The target is a stabilization protein from Hyphomicrobiales, or possibly one domain of it. Its binding site runs along two helices and onto a neighbouring strand near the N-terminus, mixing hydrophobic side chains with charged ones, mostly arginine and lysine.

Target sequence: MKIRFTRPALTDLAVLTEYIAARSPQGARHVRQRIKDALDHLSDYPMLGKQTDDPTIRRLTTIPYPYLIFYEVTDAAIIVHAVRHSARDPGSMPDA

Starting design, a 64-residue minibinder: MPITIEEARRIVERLQRSPDKAEAERLYDRLVDQSREAGGFSPEVKALVARLLVVLFNVPPYPQ

Predicted complex (target, then binder):
Amino acid sequence: MKIRFTRPALTDLAVLTEYIAARSPQGARHVRQRIKDALDHLSDYPMLGKQTDDPTIRRLTTIPYPYLIFYEVTDAAIIVHAVRHSARDPGSMPDA
Amino acid sequence: MPITIEEARRIVERLQRSPDKAEAERLYDRLVDQSREAGGFSPEVKALVARLLVVLFNVPPYPQ
Repeated sequence: MKIRFTRPALTDLAVLTEYIAARSPQGARHVRQRIKDALDHLSDYPMLGKQTDDPTIRRLTTIPYPYLIFYEVTDAAIIVHAVRHSARDPGSMPDA
Repeated sequence: MPITIEEARRIVERLQRSPDKAEAERLYDRLVDQSREAGGFSPEVKALVARLLVVLFNVPPYPQ
């Protein structure tokens, strides 16, 4: 199944890349590979993510670096609407 | 020697027409490293990084 990104989702990816690269030079490469692997799984298993409160939107959490991928499954494509950090894994990043 | 935004844009435009994974990876790494050393991503760099990720993920952009 084809995967497509909305413009907001592409912006999310760039912002995420900047955030991770500032904290870890190798992290930007790992984020790219982690998201690539998740997208490959979604292509084979579109229903892998959990339904959100919006019945058209599913959420997939990546592991072990928990990014959230919000997407919609249509007849023709998987449409990624947003990519975010998980609020539940602040410990792997520099913080207060 | 840092890559200019104009040079990077031309490479991205070519890669979008004729994808080359190794070249896209090298440009992505170069832009990220250069921008980190400069203290962050400019808006132009963010746009190019997003376009490179579309190439590297081998996915077309969603039409309007």

The binder meets the target with its second and third helices, the loop between them and its C-terminal tail. Acidic residues on helix 2 pair with the target's R29 and R32, helix 3 lies against the target's L10, L13 and I35, and the tail reaches the strand. All structures and binding outcomes here are computational estimates, and none has been measured. Each variant is made from the running best and compared with it, and replacements carry forward only when a variant takes its place.

The first variant combines K21→E, K46→Y and L53→W, and is predicted to bind about as well as the starting design, which remains the running best. The binder's E21 only grazes the target's K36. Tyrosine at 46 trades a salt bridge with the target's E18 for a hydrogen bond and wider packing, while tryptophan at 53 extends to the target's I35. The added contact brings no clear gain.

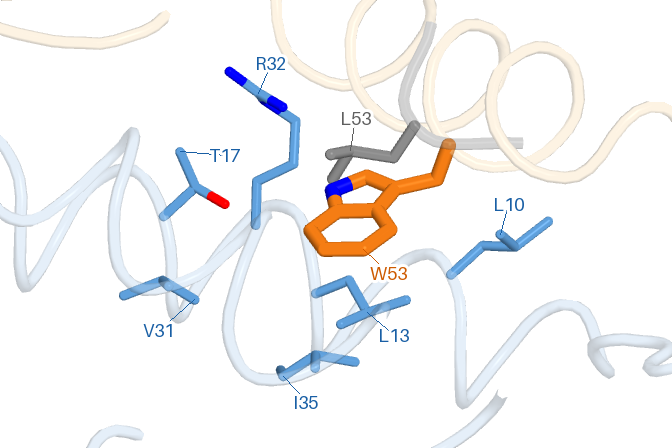
L53→W, with the old side chain in gray, the new one in orange and target residues including L13, R32 and I35 in blue. Each close-up shows one of several predicted models, with close polar atoms joined by dashes; a bond that most other predictions lack is treated as absent in the text.

K46→Y on its own leaves predicted affinity essentially unchanged. The lysine, on helix 3, rests on the target's A14 and forms a salt bridge with its E18. The tyrosine covers the target's A14, V15 and E18 and hydrogen-bonds to that glutamate, so the extra packing may roughly repay the lost charge pair.

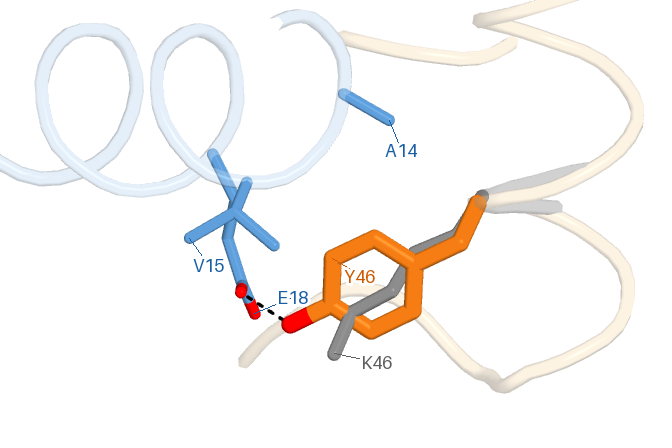
K46→Y beside the target's A14, V15 and E18.

With F57→S, V59→P and Y62→I, the binder is predicted to bind far worse. The phenylalanine at the end of helix 3 sits among the target's F5, I35, K36 and L39, and the tail valine lies on the target's I3 and F5, whereas the tyrosine makes little contact. The variant cannot be placed reliably, so its contacts are unknown. Serine probably leaves a hydrophobic patch uncovered, and proline may distort the tail.

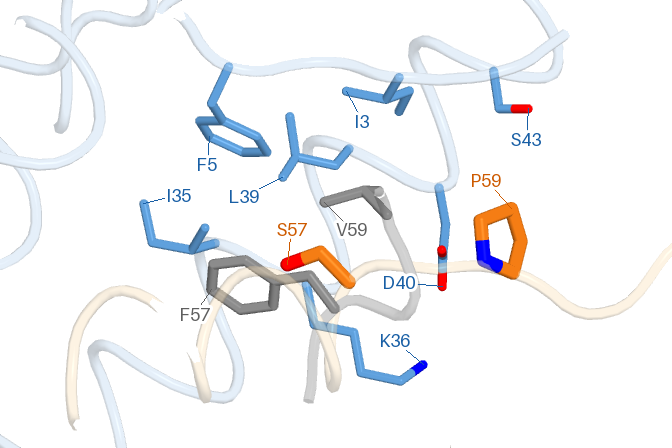
F57→S and V59→P near the target's I3, F5, I35, K36 and L39.

E25→Y, V49→Q and P61→I together are expected to reduce affinity sharply, and again no dependable pose emerges. The replacements remove the binder's salt bridge from position 25 to the target's R32 and put a longer, polar side chain where valine meets the target's T17. The proline has no lasting contact to lose. The effects of the three cannot be separated here.

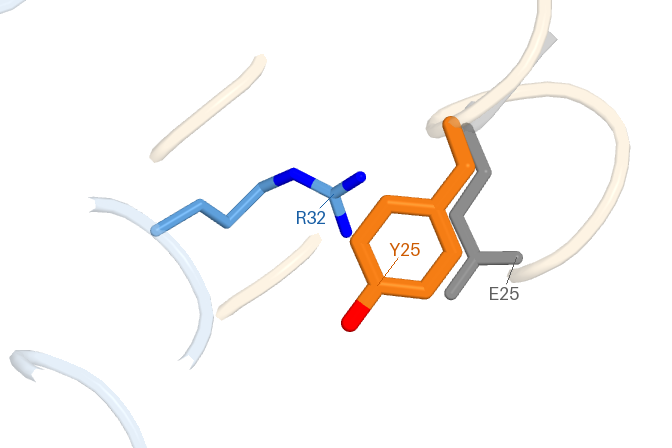
E25→Y by the target's R32, with the variant laid onto the earlier design's pose.

Taken alone, L53→W makes no appreciable difference by the score. Like the leucine, this helix 3 tryptophan lies against the target's L13 and R32, and it also reaches the target's I35. Meanwhile the binder's F57 loses contact with that same isoleucine. The two aromatic side chains, one helical turn apart, may be competing for space.

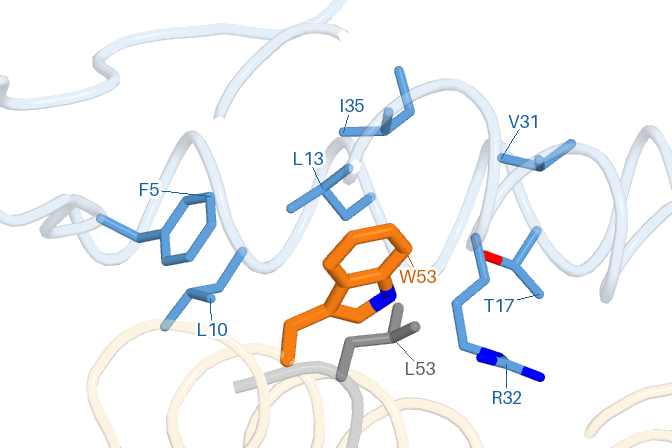
L53→W among the target's F5, L13, T17, V31, R32 and I35.

Combining K46→Y, L53→W and F57→L is predicted to stabilize the complex greatly, and all three enter the new running best. Leucine at 57 keeps the phenylalanine's target partners, F5, I35, K36 and L39. The tryptophan now touches the target's V31 as well as L13, R32 and I35, and hydrogen-bonds to the target's T17. The tyrosine sits as it did before.

Since the replacements at 46 and 53 are neutral in the earlier variants, a reasonable inference is that the smaller residue at 57 lets the tryptophan settle between the target's helices. A side chain's value can depend on its neighbours.

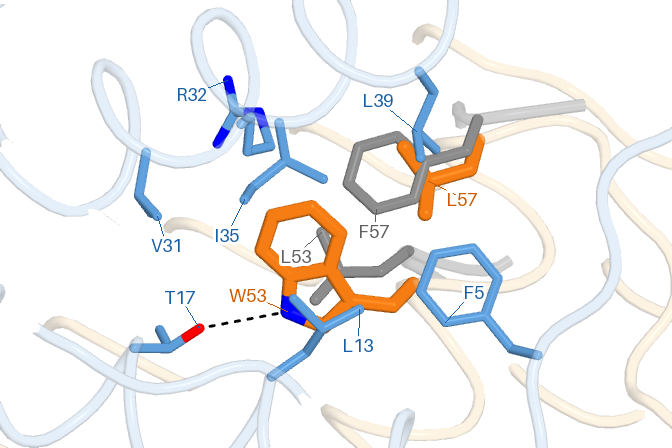
F57→L and L53→W against the target's F5, L13, T17, V31, R32, I35 and L39.

Under Y28→V, A50→G and L56→A, the modelled interface deteriorates badly. Each replacement shrinks a side chain. The helix 2 tyrosine contacts the target's T17, A28 and R32 and hydrogen-bonds to the A28 backbone, while valine just skims R32. Glycine at 50 hardly reaches the target's L10, and alanine at 56 lets go of the target's R32. Lost packing is the likely cause, perhaps compounded by glycine's tendency to loosen a helix.

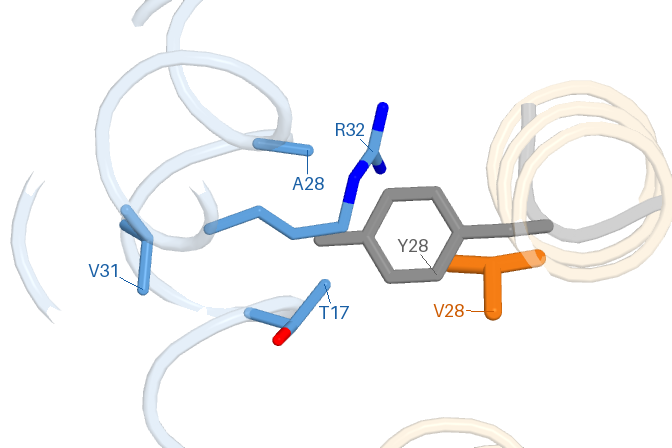
Y28→V facing the target's T17, A28, V31 and R32.

The single replacement P61→I is expected to enhance affinity, and it joins the running best. Proline at this tail position only brushes the target. Isoleucine packs against the target's R7 and L10 and makes a backbone hydrogen bond to its R4, while the binder's P60 gains a backbone hydrogen bond with the target's F5. Removing proline's ring frees a backbone NH and plausibly helps the tail align with the strand. The earlier triple containing P61→I may therefore have suffered from its other replacements, though it had a different background.

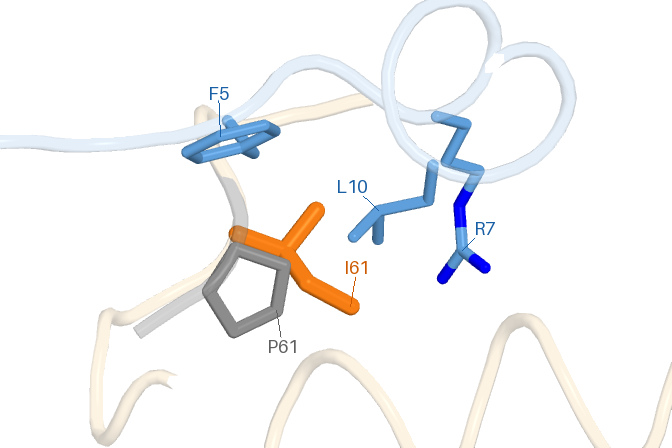
P61→I next to the target's F5, R7 and L10.

E25→W gives a variant that is far inferior by the score. The helix 2 glutamate rests against the target's R32, and tryptophan touches both that arginine and the target's R29. However, the binder's D29 loses its packing with R29 and its salt bridge with R32. The bulky ring seems to disturb its neighbour's contacts while removing a negative charge from a positive patch.

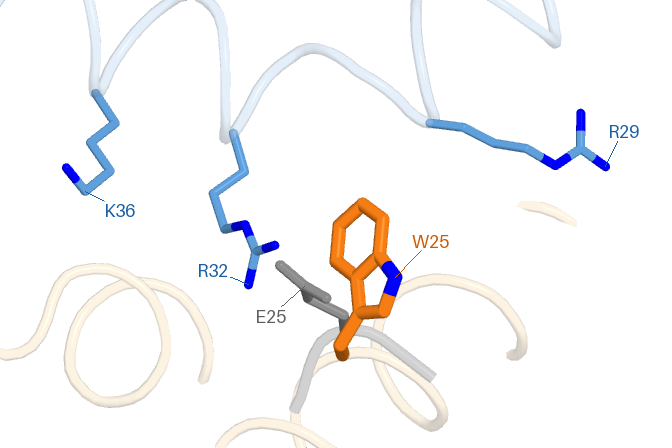
E25→W near the target's R29, R32 and K36.

The reversal W53→L is predicted to destabilize the complex severely. Leucine retains the target's L13 and R32 but gives up V31, I35 and the hydrogen bond to T17, and the binder's V49 and L57 also lose contacts. Leucine and tryptophan are about equal beside the binder's original F57, yet in this design the tryptophan matters greatly. Leucines at both 53 and 57 probably leave the groove underfilled.

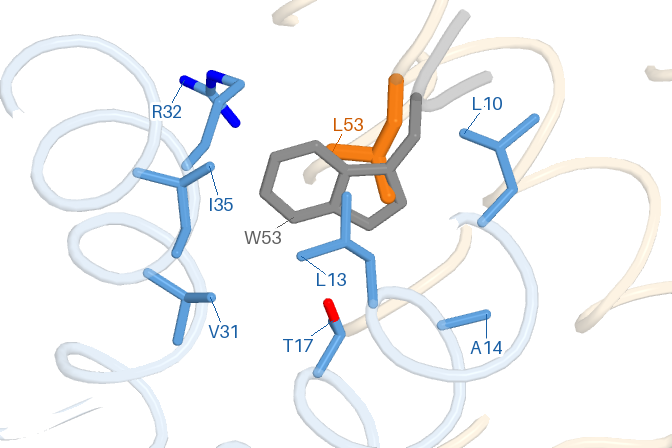
W53→L among the target's L13, T17, V31, R32 and I35.

With L56→D, predicted binding is much worse. The helix 3 leucine lies along the target's R32, whereas aspartate makes only glancing contact with the target's R32 and K36 and forms no salt bridge. Arginine has a hydrocarbon stem as well as a charged tip, and this position appears better placed to pack against it than to pair with its charge.

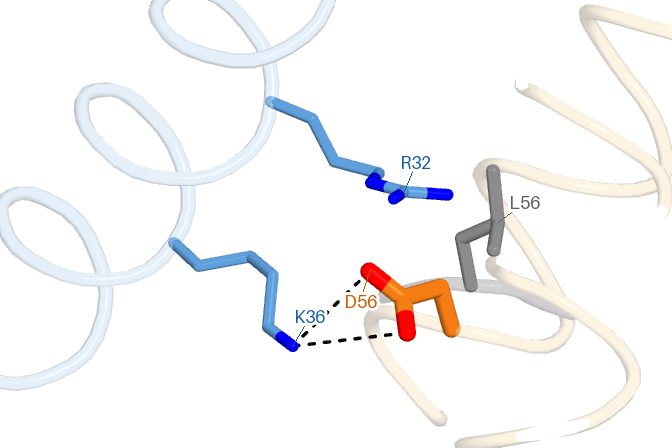
L56→D beside the target's R32 and K36.

P60→E improves the modelled interface and is carried into the running best. The tail proline leans on the target's R4. Glutamate forms salt bridges with the target's K2 and R4, packs against K2 and preserves the backbone hydrogen bond with the target's F5. Here an acidic side chain reaches the positive groups, which probably explains the gain.

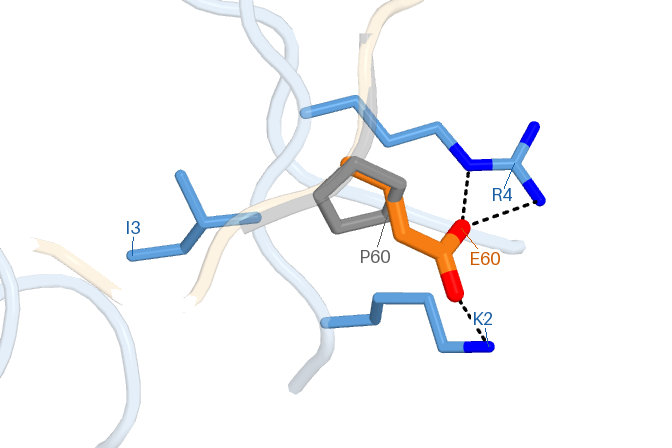
P60→E alongside the target's K2, I3 and R4.

A variant carrying V32→L, G40→R and Y46→R is predicted to bind much worse. Position 32 still contacts the target's T17, and loop position 40 still only grazes the target's E18. Arginine at 46 forms a salt bridge with E18 but loses the tyrosine's packing on that residue and on the target's V15. A few contacts elsewhere also disappear. Extra positive charge may suit this largely basic site poorly, but the contacts do not fully explain so large a drop.

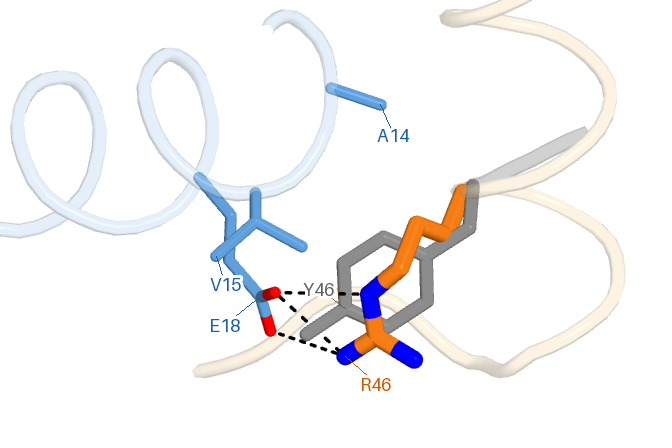
Y46→R by the target's A14, V15 and E18.

Y28→F, Y46→K and W53→S are together expected to reduce affinity steeply. Lacking the hydroxyl, phenylalanine cannot hydrogen-bond to the backbone of the target's A28. Lysine restores the original salt bridge to the target's E18, and serine keeps only a faint contact with the target's L13. Given the result of W53→L, the emptied groove is a likely contributor, although the other replacements may add to the loss.

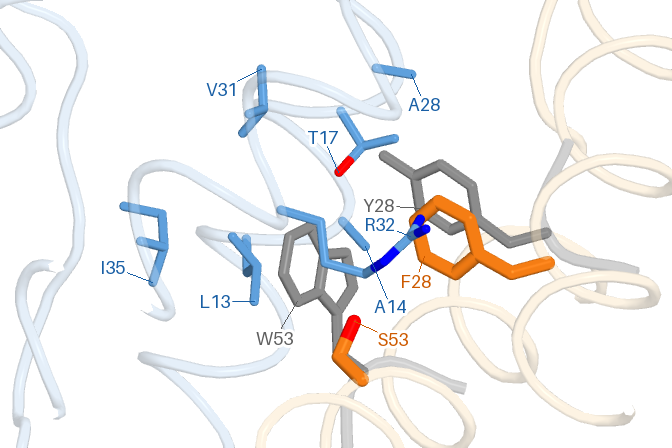
Y28→F and W53→S with the target's L13, T17, A28, V31, R32 and I35.

The set V32→F, V49→I and V54→I is markedly inferior by the score. Phenylalanine on helix 2 extends from the target's T17 to its A21 and A28, but the binder's Y28 loses its T17 contact and its hydrogen bond to A28. On helix 3, position 49 also loses the target's T17, while position 54 stays on the target's L10. Larger side chains may be crowding an already close fit.

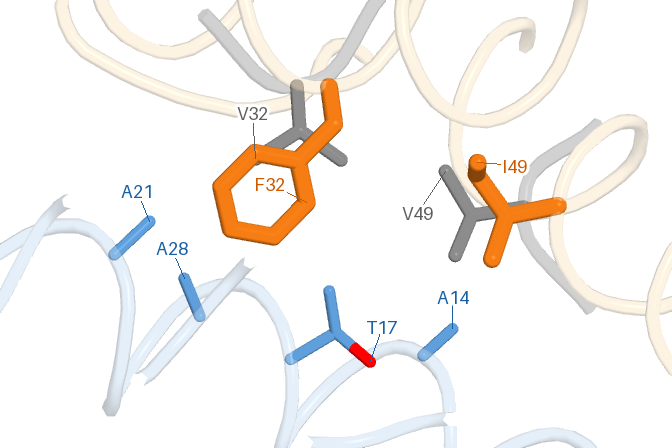
V32→F and V49→I opposite the target's A14, T17, A21 and A28.

Introducing D29→E, F41→G and L56→D is predicted to destabilize the complex strongly, leaving no trustworthy pose. In the running best, the binder's D29 engages the target's R29 and R32, and its loop residue F41 covers the target's T17 and E18. Glycine has no side chain to provide that cover. L56→D is already costly alone, so this variant says little about the other two.

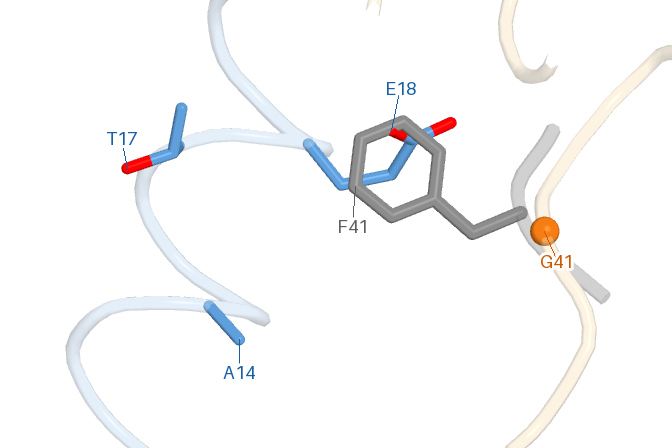
F41→G near the target's A14, T17 and E18.

With D29→S, A50→L and E60→Q, the modelled interface deteriorates drastically, and the binder's placement becomes uncertain. Serine and glutamine lack the charges that pair with the target's R32, K2 and R4. Leucine may also be too large for the spot where alanine meets the target's L10. Any of these could contribute.

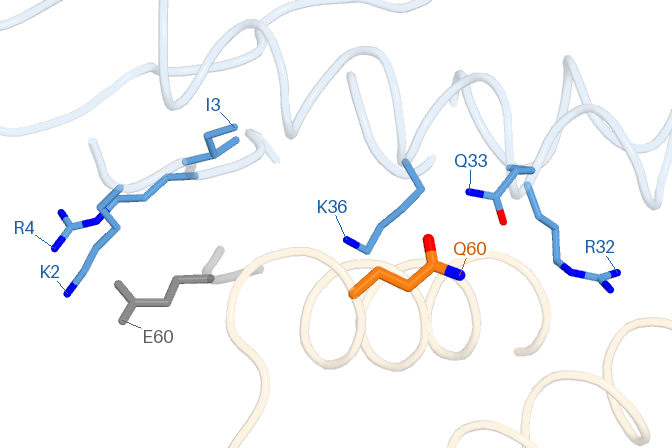
E60→Q with the variant laid onto the earlier design's pose, showing the target's K2, I3, R4, R32, Q33 and K36.

After I61→Y, the binder is predicted to bind far worse. Isoleucine fits against the target's R7 and L10, whereas the tyrosine variant has no reliable pose from which to read contacts. With proline also inferior here, the position seems to suit a medium-sized aliphatic side chain, and a long aromatic one may not fit.

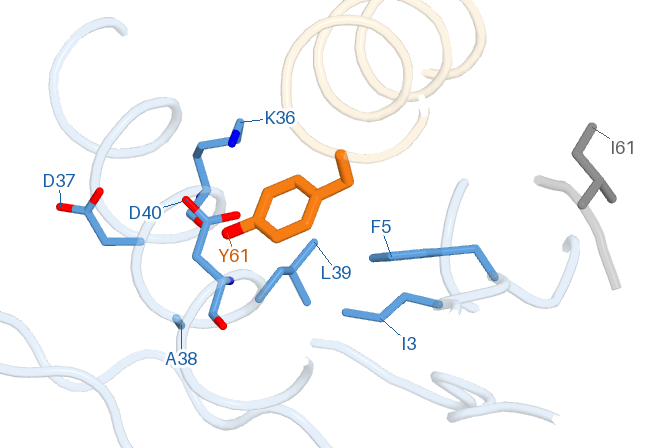
I61→Y with the variant laid onto the earlier design's pose, showing target residues including I3, F5, K36 and L39.

The best design overall carries K46→Y, L53→W, F57→L, P60→E and P61→I. It is predicted to bind far better than the starting design, and its interface is modelled with confidence.

Final sequence: MPITIEEARRIVERLQRSPDKAEAERLYDRLVDQSREAGGFSPEVYALVARLWVVLLNVEIYPQ

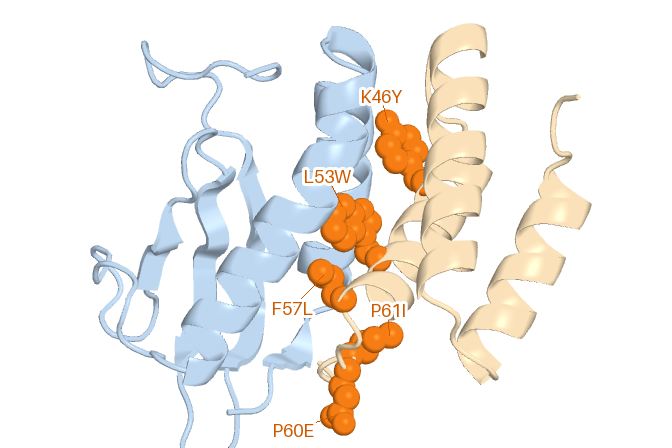
The final complex, with the target in pale blue, the binder in pale orange and the side chains that differ from the start as orange spheres.

Against this target, the predictions favor a hydrophobic centre whose side chains are sized to fit together. Tryptophan at binder position 53 fills the groove between the target's helices and hydrogen-bonds to its T17, paired with leucine at 57 on the patch around the target's F5, I35 and L39. Leucine at 56 covers the target's R32. In the tail, they favor glutamate at 60 for the target's K2 and R4, isoleucine at 61 for its R7 and L10, and a backbone that can hydrogen-bond along its strand.

Around that centre, the best design keeps the aromatic Y28 and F41, acidic residues at 25, 29 and 33 facing the target's arginines, and compact side chains at 32, 49, 50 and 54. Apart from position 25, the support for these comes only from contacts or combined replacements. Tyrosine at 46 fits but shows no benefit alone. The predictions argue against shrinking 53, putting aspartate at 56, or placing a bulky aromatic at 25 or 61, and more tentatively against adding positive charge or enlarging the compact positions. They favor new contacts that leave the neighbouring ones intact.